# Minibinder interface with a NifU-like protein

Target, a NifU-like protein: MQYTEKVMEHFMNPHNVGVIENPSGYGKVGNPSCGDIMEIFIKVEDNIITDVKFRTFGCASAIASSSVSTELIMGKTVDEALALTNKKVVEALGGLPPVKMHCSVLAEEAIKLAIEDYLSKKDKKEEK

Starting binder, 63 residues: PSALLRRMRAVAIRRLERFLREAYPEDRDYIRLSREALAALRRDDSEEVIDNYGVHYWPYRSR

A model of the two together, with the target as the first chain:
């Protein structure tokens, strides 16, 4: 197995680990049966992602994908974060082993779910 | 196992041990998975087992 230096950096010292108690948006992918679980929490102010936290149960690639994804969307607009692809996650890590490429897809999906959760709550507020 | 794999195993074990000390009781699925991962890592130092368990600490305790 060969992980890049970037993957190992994020595995050993992951960024933005934690939860946000009252997040603007929350996304969760995977389950205990699948072996990998990724949760993403975001805070949004004025269409900008101002805080991101994650927690992950999984392999080194899953942790690194979650960690780098939080960095890629921090400070971005909601639309820019929605445009994040698994390809960009893999590029930021310098590559992933072929058998681990699905970890970047899970990270993309978790972020999309968190943003969709935010947009759903925002729309309901506007109905008042 | 290589020096890198031994370090990865040590990191994973420390994360699992910390999680099990600090987990909220309602995190039943994560507690079960963490106990299984810890047992596997303690029993087996193969690359395959070490690679599969990168478990991360996620209970957030304020007090």
């Amino acid at each position: 197995m060969q992980y890049t230096e970037k993957v190992m950096e994020h595995f050993m010292n992951p960024h933005n680990v934690g939860v946000i108690e009252n997040p603007s948006g929350y996304g969760k992918v995977g389950n205990p049966s699948c072996g990998d679980i990724m949760e993403i929490f975001i805070k949004v102010e004025d269409n900008i992602i101002t805080d991101v936290k994650f927690r992950t149960f999984g392999c080194a690639s899953a942790i690194a994908s979650s960690s780098v994804s939080t960095e890629l969307i921090m400070g971005k607009t909601v639309d820019e974060a929605l445009a994040l692809t698994n390809k960009k996650v893999v590029e930021a890590l310098g590559g992933l082993p072929p058998v681990k490429m699905h970890c970047s897809v899970l990270a993309e999906e978790a972020i999309k779910l968190a943003i969709e959760d935010y947009l759903s709550k925002k729309d309901k507020k506007e109905e008042k | 196992p290589s020096a890198l794999l031994r370090r990865m195993r040590a990191v994973a074990i420390r994360r699992l041990e910390r999680f099990l000390r600090e987990a909220y009781p309602e995190d039943r699925d994560y507690i079960r998975l963490s106990r299984e991962a810890l047992a596997a890592l303690r029993r087996d130092d193969s690359e395959e087992v070490i690679d599969n368990y990168g478990v991360h600490y996620w209970p957030y305790r304020s007090r």

## The site

The site spans a target helix bearing M8, F11 and M12, a strand surface with I37, E39 and F54 through F57, and a patch around M1, Y3 and K100. In the starting binder, helix 1 faces the target helix, helix 2 lies against the strands, and helix 3 meets the patch. A loop after helix 3 runs alongside target R55 to G58.

All structures and binding effects here are model predictions, and experiments might show something different. Each mutant is made from the running best, initially the starting binder, and compared with it.

## The binder loop and the target strand

The mutant with G to N at position 54 and H to A at position 56 is predicted to bind more tightly than the starting binder. Both old residues only graze the target. Binder N54 now rests on target F11 and I63, while A56 fits against target V17, F54 and I63. Their backbones hydrogen-bond to those of target G58 and T56, respectively. A small side chain at 56 may let the loop lie closer, though neither swap is tested alone. Both are carried forward.

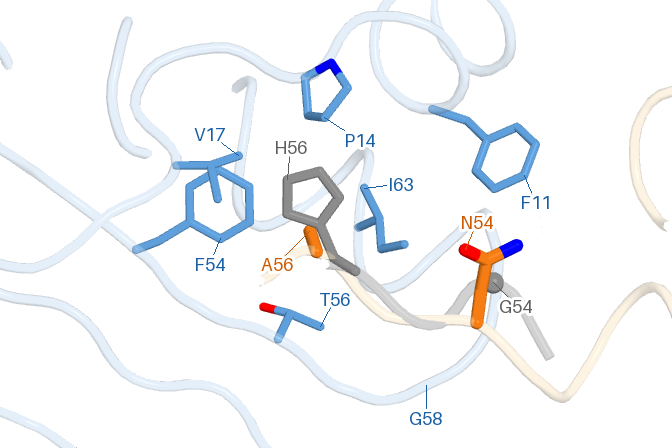
G to N at position 54 and H to A at position 56, with old side chains gray, new ones orange and target residues, including F11, V17, F54 and I63, blue. Each close-up shows one of several predicted models, with close polar atoms joined by dashes; the text goes by what most predictions agree on, which may be fewer bonds.

With L to G at position 33 and A to L at position 56 in place, the binder is expected to bind worse. Glycine gives up the leucine's packing against target G35, I37 and F57, and may also loosen helix 2. Binder L56 keeps the alanine's contacts and extends to target P14, but the pair is not kept.

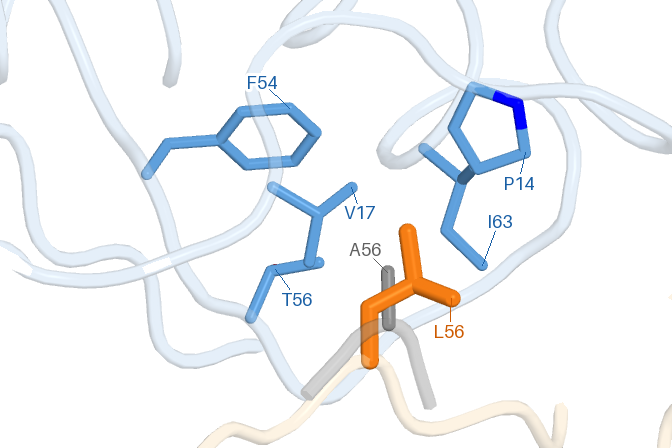
A to L at position 56, with target P14, V17, F54, T56 and I63.

If D to E at position 51 and A to R at position 56 are made, predicted binding is far worse. Binder E51 retains the charge but loses the hydrogen bond to target Y3 and the salt bridge to K100, suggesting that length matters. Binder R56 keeps its backbone bond but no longer packs against target V17, F54 and I63, a nonpolar patch that probably suits a charge poorly. Both swaps are dropped.

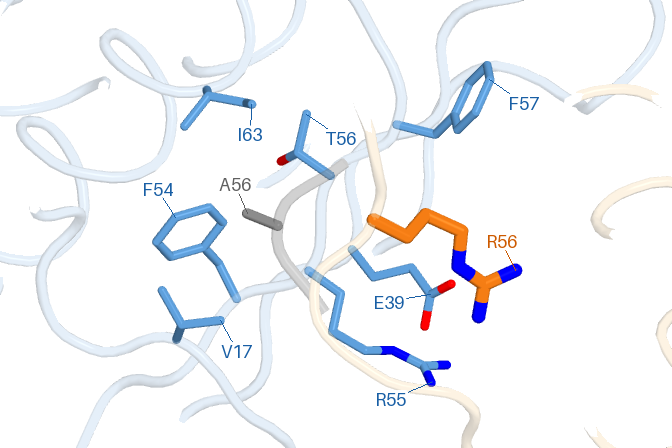
A to R at position 56, with target V17, F54, T56 and I63.

Carrying N to I at position 54 and Y to G at position 57, the modelled complex appears less stable than the running best. Binder I54 adds contact with target C59 and A60, but G57 loses the tyrosine's hydrogen bond and packing with target R55. Binder A56 also slips off target V17, perhaps because glycine makes the loop more flexible. The running best stands.

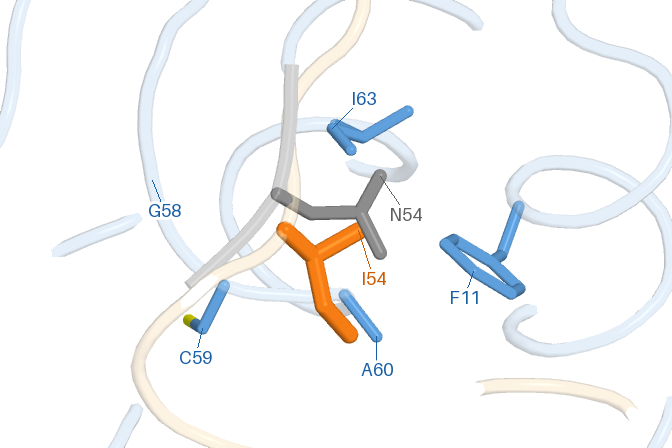
N to I at position 54, with target F11, G58, C59, A60 and I63.

## Helix 1 and the loop

With R to H at position 15, the binder is predicted to hold the target far less firmly. Arginine hydrogen-bonds to the backbone of target F11 and M12, whereas the shorter histidine makes no lasting contact. The binder shifts, and its Y30 loses contacts on the target strands. R15 therefore seems to help position the whole binder, and it stays.

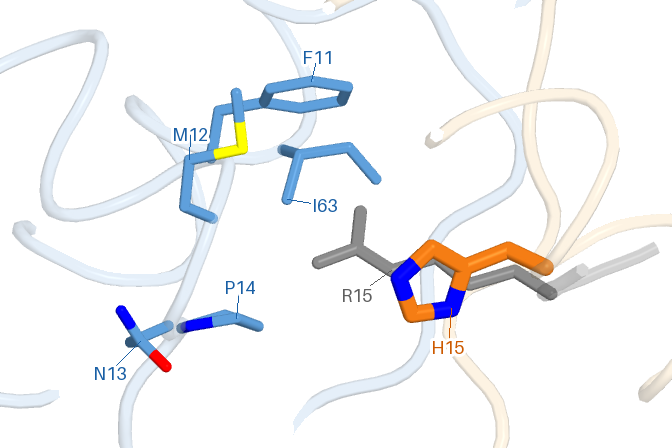
R to H at position 15, with target F11, M12, N13 and P14.

The mutant with Y to I at position 53 is computed to bind less tightly than the running best. Neither residue does more than brush the target, so local contacts do not explain this. The binder does shift, breaking the hydrogen bonds from its R15 to target F11 and from its Y30 to target E39. The tyrosine may support the binder's own shape, and it is retained.

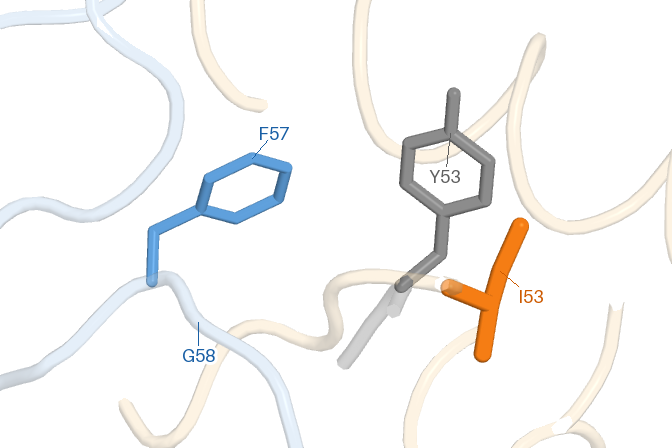
Y to I at position 53, with target F57 and G58.

With V to F at position 11 and N to F at position 54 in place, the binder is expected to bind worse. The ring at 11 lies against target F11 and M12, which valine only skims, and the ring at 54 adds target C59 and A60. However, binder R7 and M8 lose packing on the target helix, and R15 loses its bond to target F11. The extra bulk may displace helix 1. Neither swap is kept.

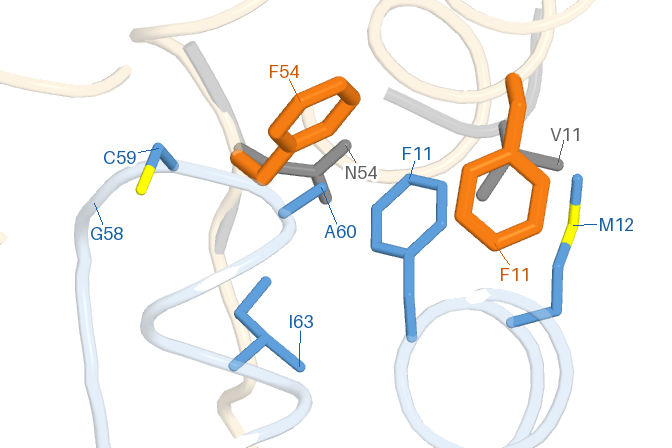
V to F at position 11 and N to F at position 54, with target F11, M12, C59, A60 and I63.

If V to R at position 55 and Y to R at position 60 are made, predicted binding weakens. Binder R55 keeps the valine's contact with target F57, hydrogen-bonds to the backbone of target G35 and forms a salt bridge with D36. Binder R60, replacing a tyrosine with no lasting contact, sits near the like charge of target R55. Binder Y30 and L33 lose some strand contacts, which may outweigh the new polar bonds. The pair is set aside.

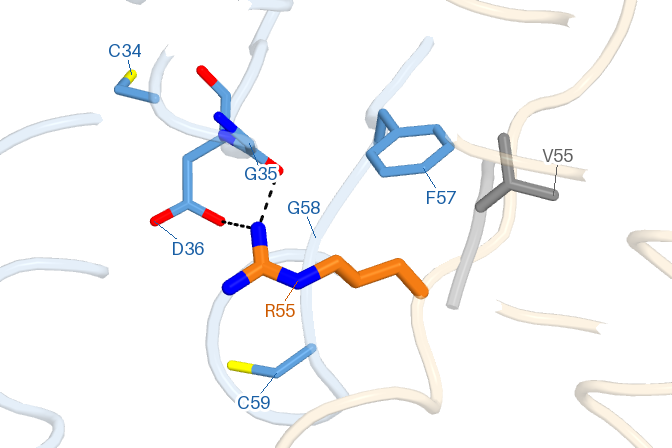
V to R at position 55, with the old binder overlaid on the new pose beside target G35, D36, F57 and G58.

Carrying R to E at position 15 and Y to V at position 60, the modelled complex appears less stable. Glutamate cannot donate the hydrogen bonds that arginine gives to the target backbone, and neither residue at 60 engages the target steadily. The binder shifts again, and its Y30 parts from target E39. This fits an anchoring role for R15, and the running best is unchanged.

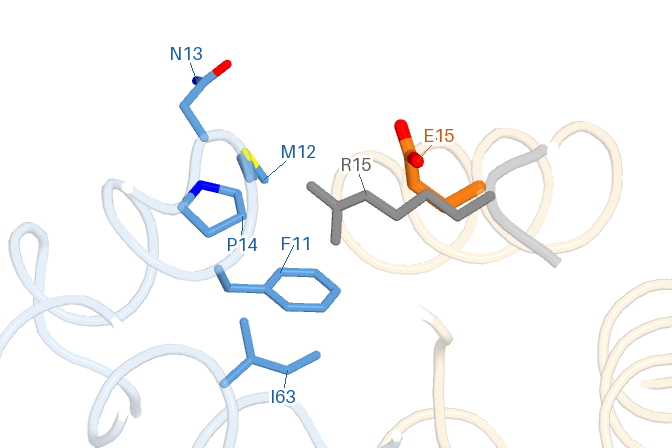
R to E at position 15, with target F11, M12, N13 and P14.

With Y to R at position 60 alone, the binder is predicted to hold the target far more firmly. The contacts do not explain the gain, since neither residue touches the target consistently in this comparison. An effect on the loop's shape or the binder's overall charge is possible. The swap is carried forward, and its result points to V to R at position 55 as the likely liability in the earlier pair.

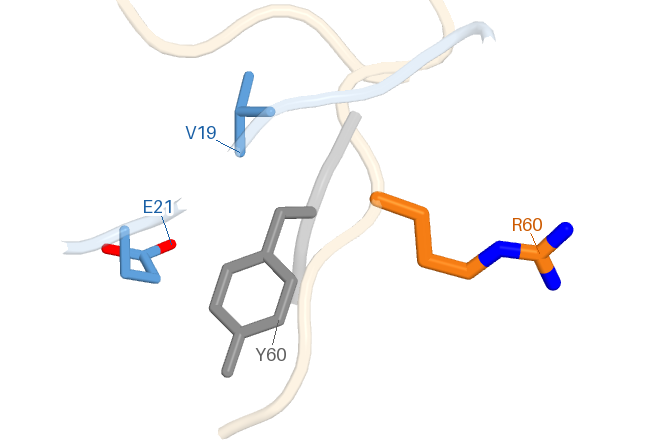
Y to R at position 60, with target V19 and E21.

## Helix 2 and the surface around target F57

The mutant with Y to E at position 30 and S to I at position 34 is computed to bind far less tightly than the running best. Binder Y30 lies across target I37, E39 and F57, hydrogen-bonding to E39 and the backbone of target R55. Glutamate does none of this and may be repelled by E39. Binder I34 meets target F57 more fully than serine does, but the pair is dropped.

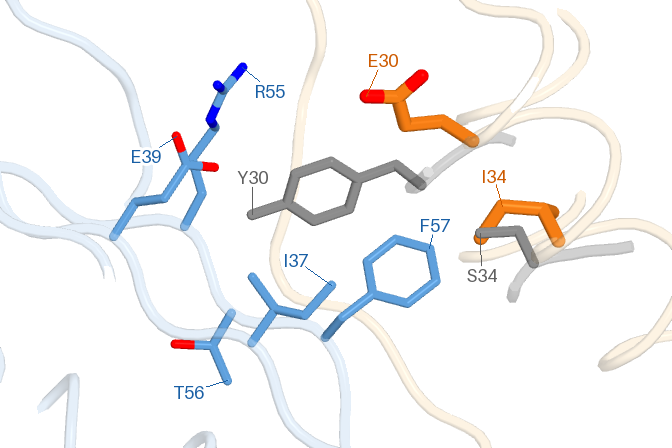
Y to E at position 30 and S to I at position 34, with target I37, E39, R55 and F57.

With Y to M at position 30 and R to T at position 32 in place, the binder is expected to bind far worse. Methionine still covers target I37 and F57 but lacks the tyrosine's hydrogen bonds, while binder T32 gives up only a glancing contact with target P32. Nonpolar packing alone seems insufficient at 30, although the swaps are not separated. Neither is kept.

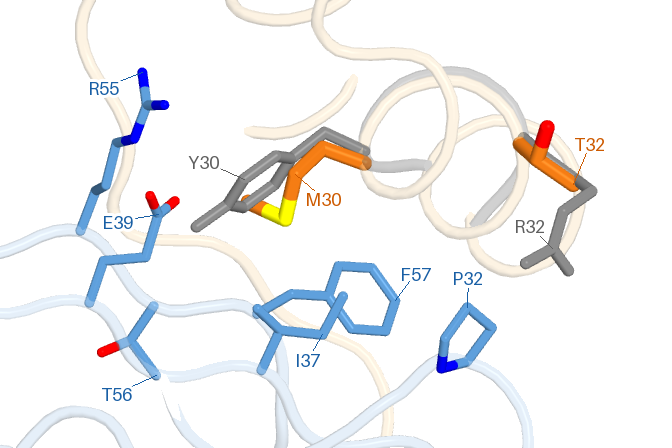
Y to M at position 30 and R to T at position 32, with target P32, I37, E39 and F57.

If L to N at position 16 and F to V at position 19 are made, predicted binding improves. Both lie in helix 1, and before and after, 16 only grazes target F57 and 19 has no lasting contact. Elsewhere, target R55 trades its contacts with binder Y57 for a salt bridge with binder D27 and packing with Y30, and binder W58 settles on target G18. Smaller side chains may let the binder repack. Both swaps join the running best.

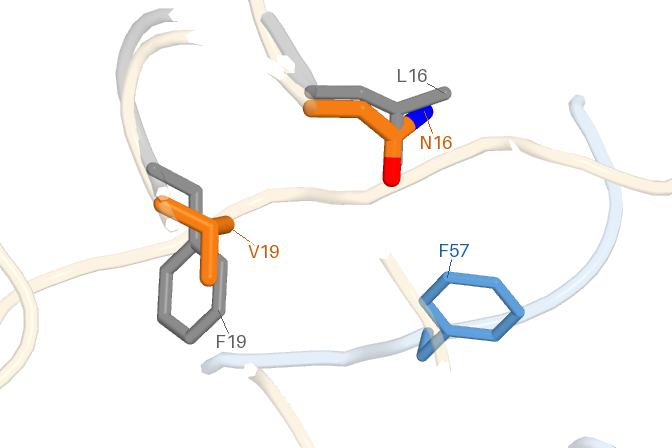
L to N at position 16 and F to V at position 19, with target F57.

Carrying R to V at position 32 and V to W at position 55, the modelled complex appears about as stable as the running best. Position 32 loses only faint contacts, and tryptophan reaches target T56 as well as F57. Binder D29, Y30 and L33 each lose some packing, so gains and losses may cancel. The swaps are not adopted.

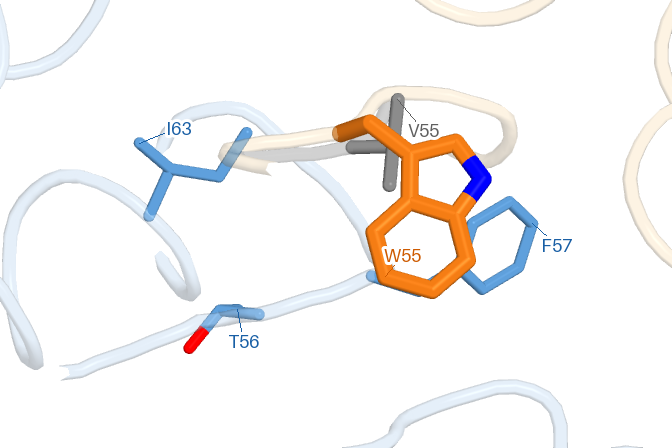
V to W at position 55, with target T56, F57 and I63.

With Y to I at position 30 and A to F at position 37, the binder is predicted to hold the target far less firmly. Isoleucine still touches target F57 but loses I37, R55 and the hydrogen bond to E39. The salt bridge from binder D27 also goes, and binder F37 merely meets target F57, as alanine does. Losing the tyrosine is again the likeliest cause, and the running best stands.

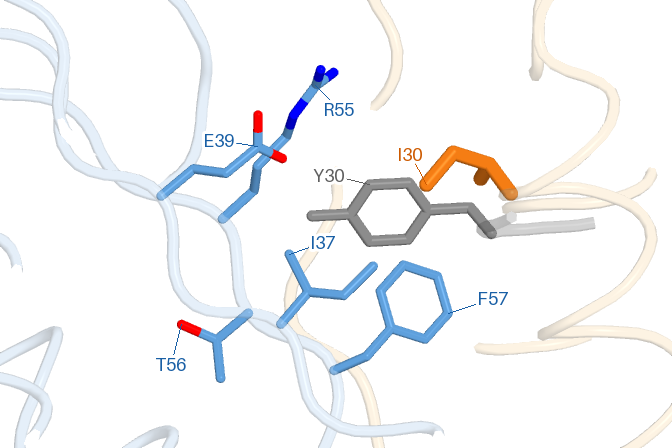
Y to I at position 30, with target I37, E39, R55 and F57.

The mutant with L to M at position 33 and W to H at position 58 is computed to bind about as tightly as the running best. Methionine covers target P32, I37 and F57 as leucine does, and adds G35. Histidine preserves the tryptophan's packing on target G18 and V19 and its backbone bond to R55. Both look like equivalent replacements, and neither is carried forward.

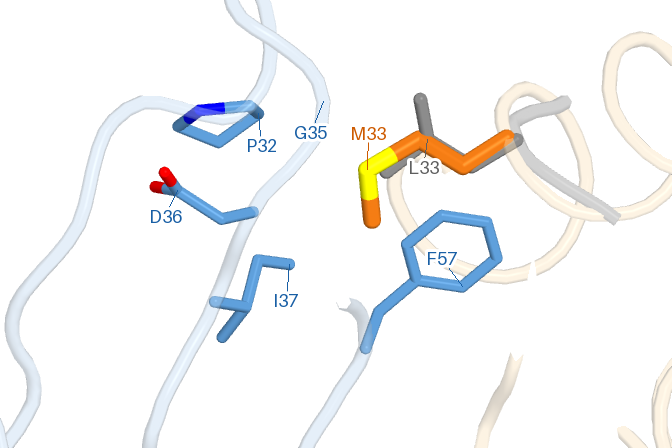
L to M at position 33, with target P32, G35, I37 and F57.

## Helix 3 and the target's N-terminal region

With R to V at position 7 and D to L at position 51 in place, the binder is expected to bind worse. Position 7 only skims target M12 either way. Binder L51 rests on target M1 and Y3 and keeps the backbone pairing with A60, but cannot reproduce the aspartate's hydrogen bond to Y3 or salt bridge to K100. Those polar losses probably explain the result, and the swaps are dropped.

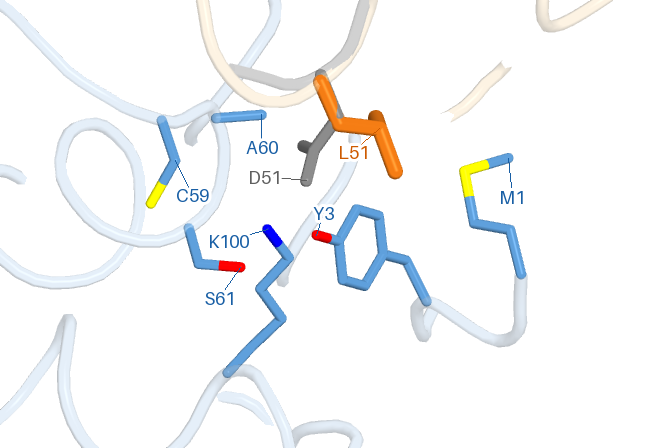
D to L at position 51, with target M1, Y3, A60 and K100.

## The whole interface

The best design overall: PSALLRRMRAVAIRRNERVLREAYPEDRDYIRLSREALAALRRDDSEEVIDNYNVAYWPRRSR

It differs from the start by N16, V19, N54, A56 and R60 and is predicted to bind far better, with a confidently modelled interface. In this complex, binder R60 does rest against target V19, F41 and R55.

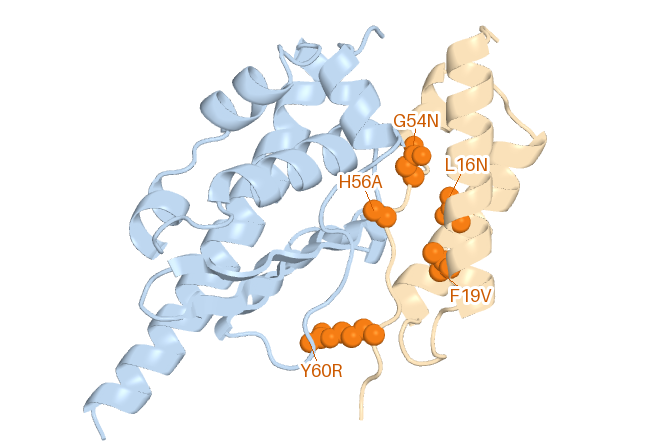
The final complex, with the target pale blue, the binder pale orange and side chains that differ from the start as orange spheres.

The predictions favor a polar anchor on each binder helix. Arginine at 15 reaches the backbone of target F11 and M12. Tyrosine at 30 combines ring packing on target I37 and F57 with a hydrogen bond to E39. Aspartate at 51 meets target Y3 and K100. Every mutant replacing one of these fares worse, though only 15 is tested alone.

Between the anchors, they favor leucine or methionine at 33 and a loop whose backbone pairs with target T56 and G58, with asparagine at 54 and a small alanine at 56. Tryptophan or histidine appears to serve at 58. Arginine at 60, tyrosine at 53 and the smaller pair at 16 and 19 are also favored, possibly through indirect effects.

The predictions disfavor combinations that put glycine at 33 or 57, arginine at 55 or 56, or bulky rings at both 11 and 54. Above all, they argue against adding contact at the expense of the hydrogen bonds from binder R15, Y30 and D51.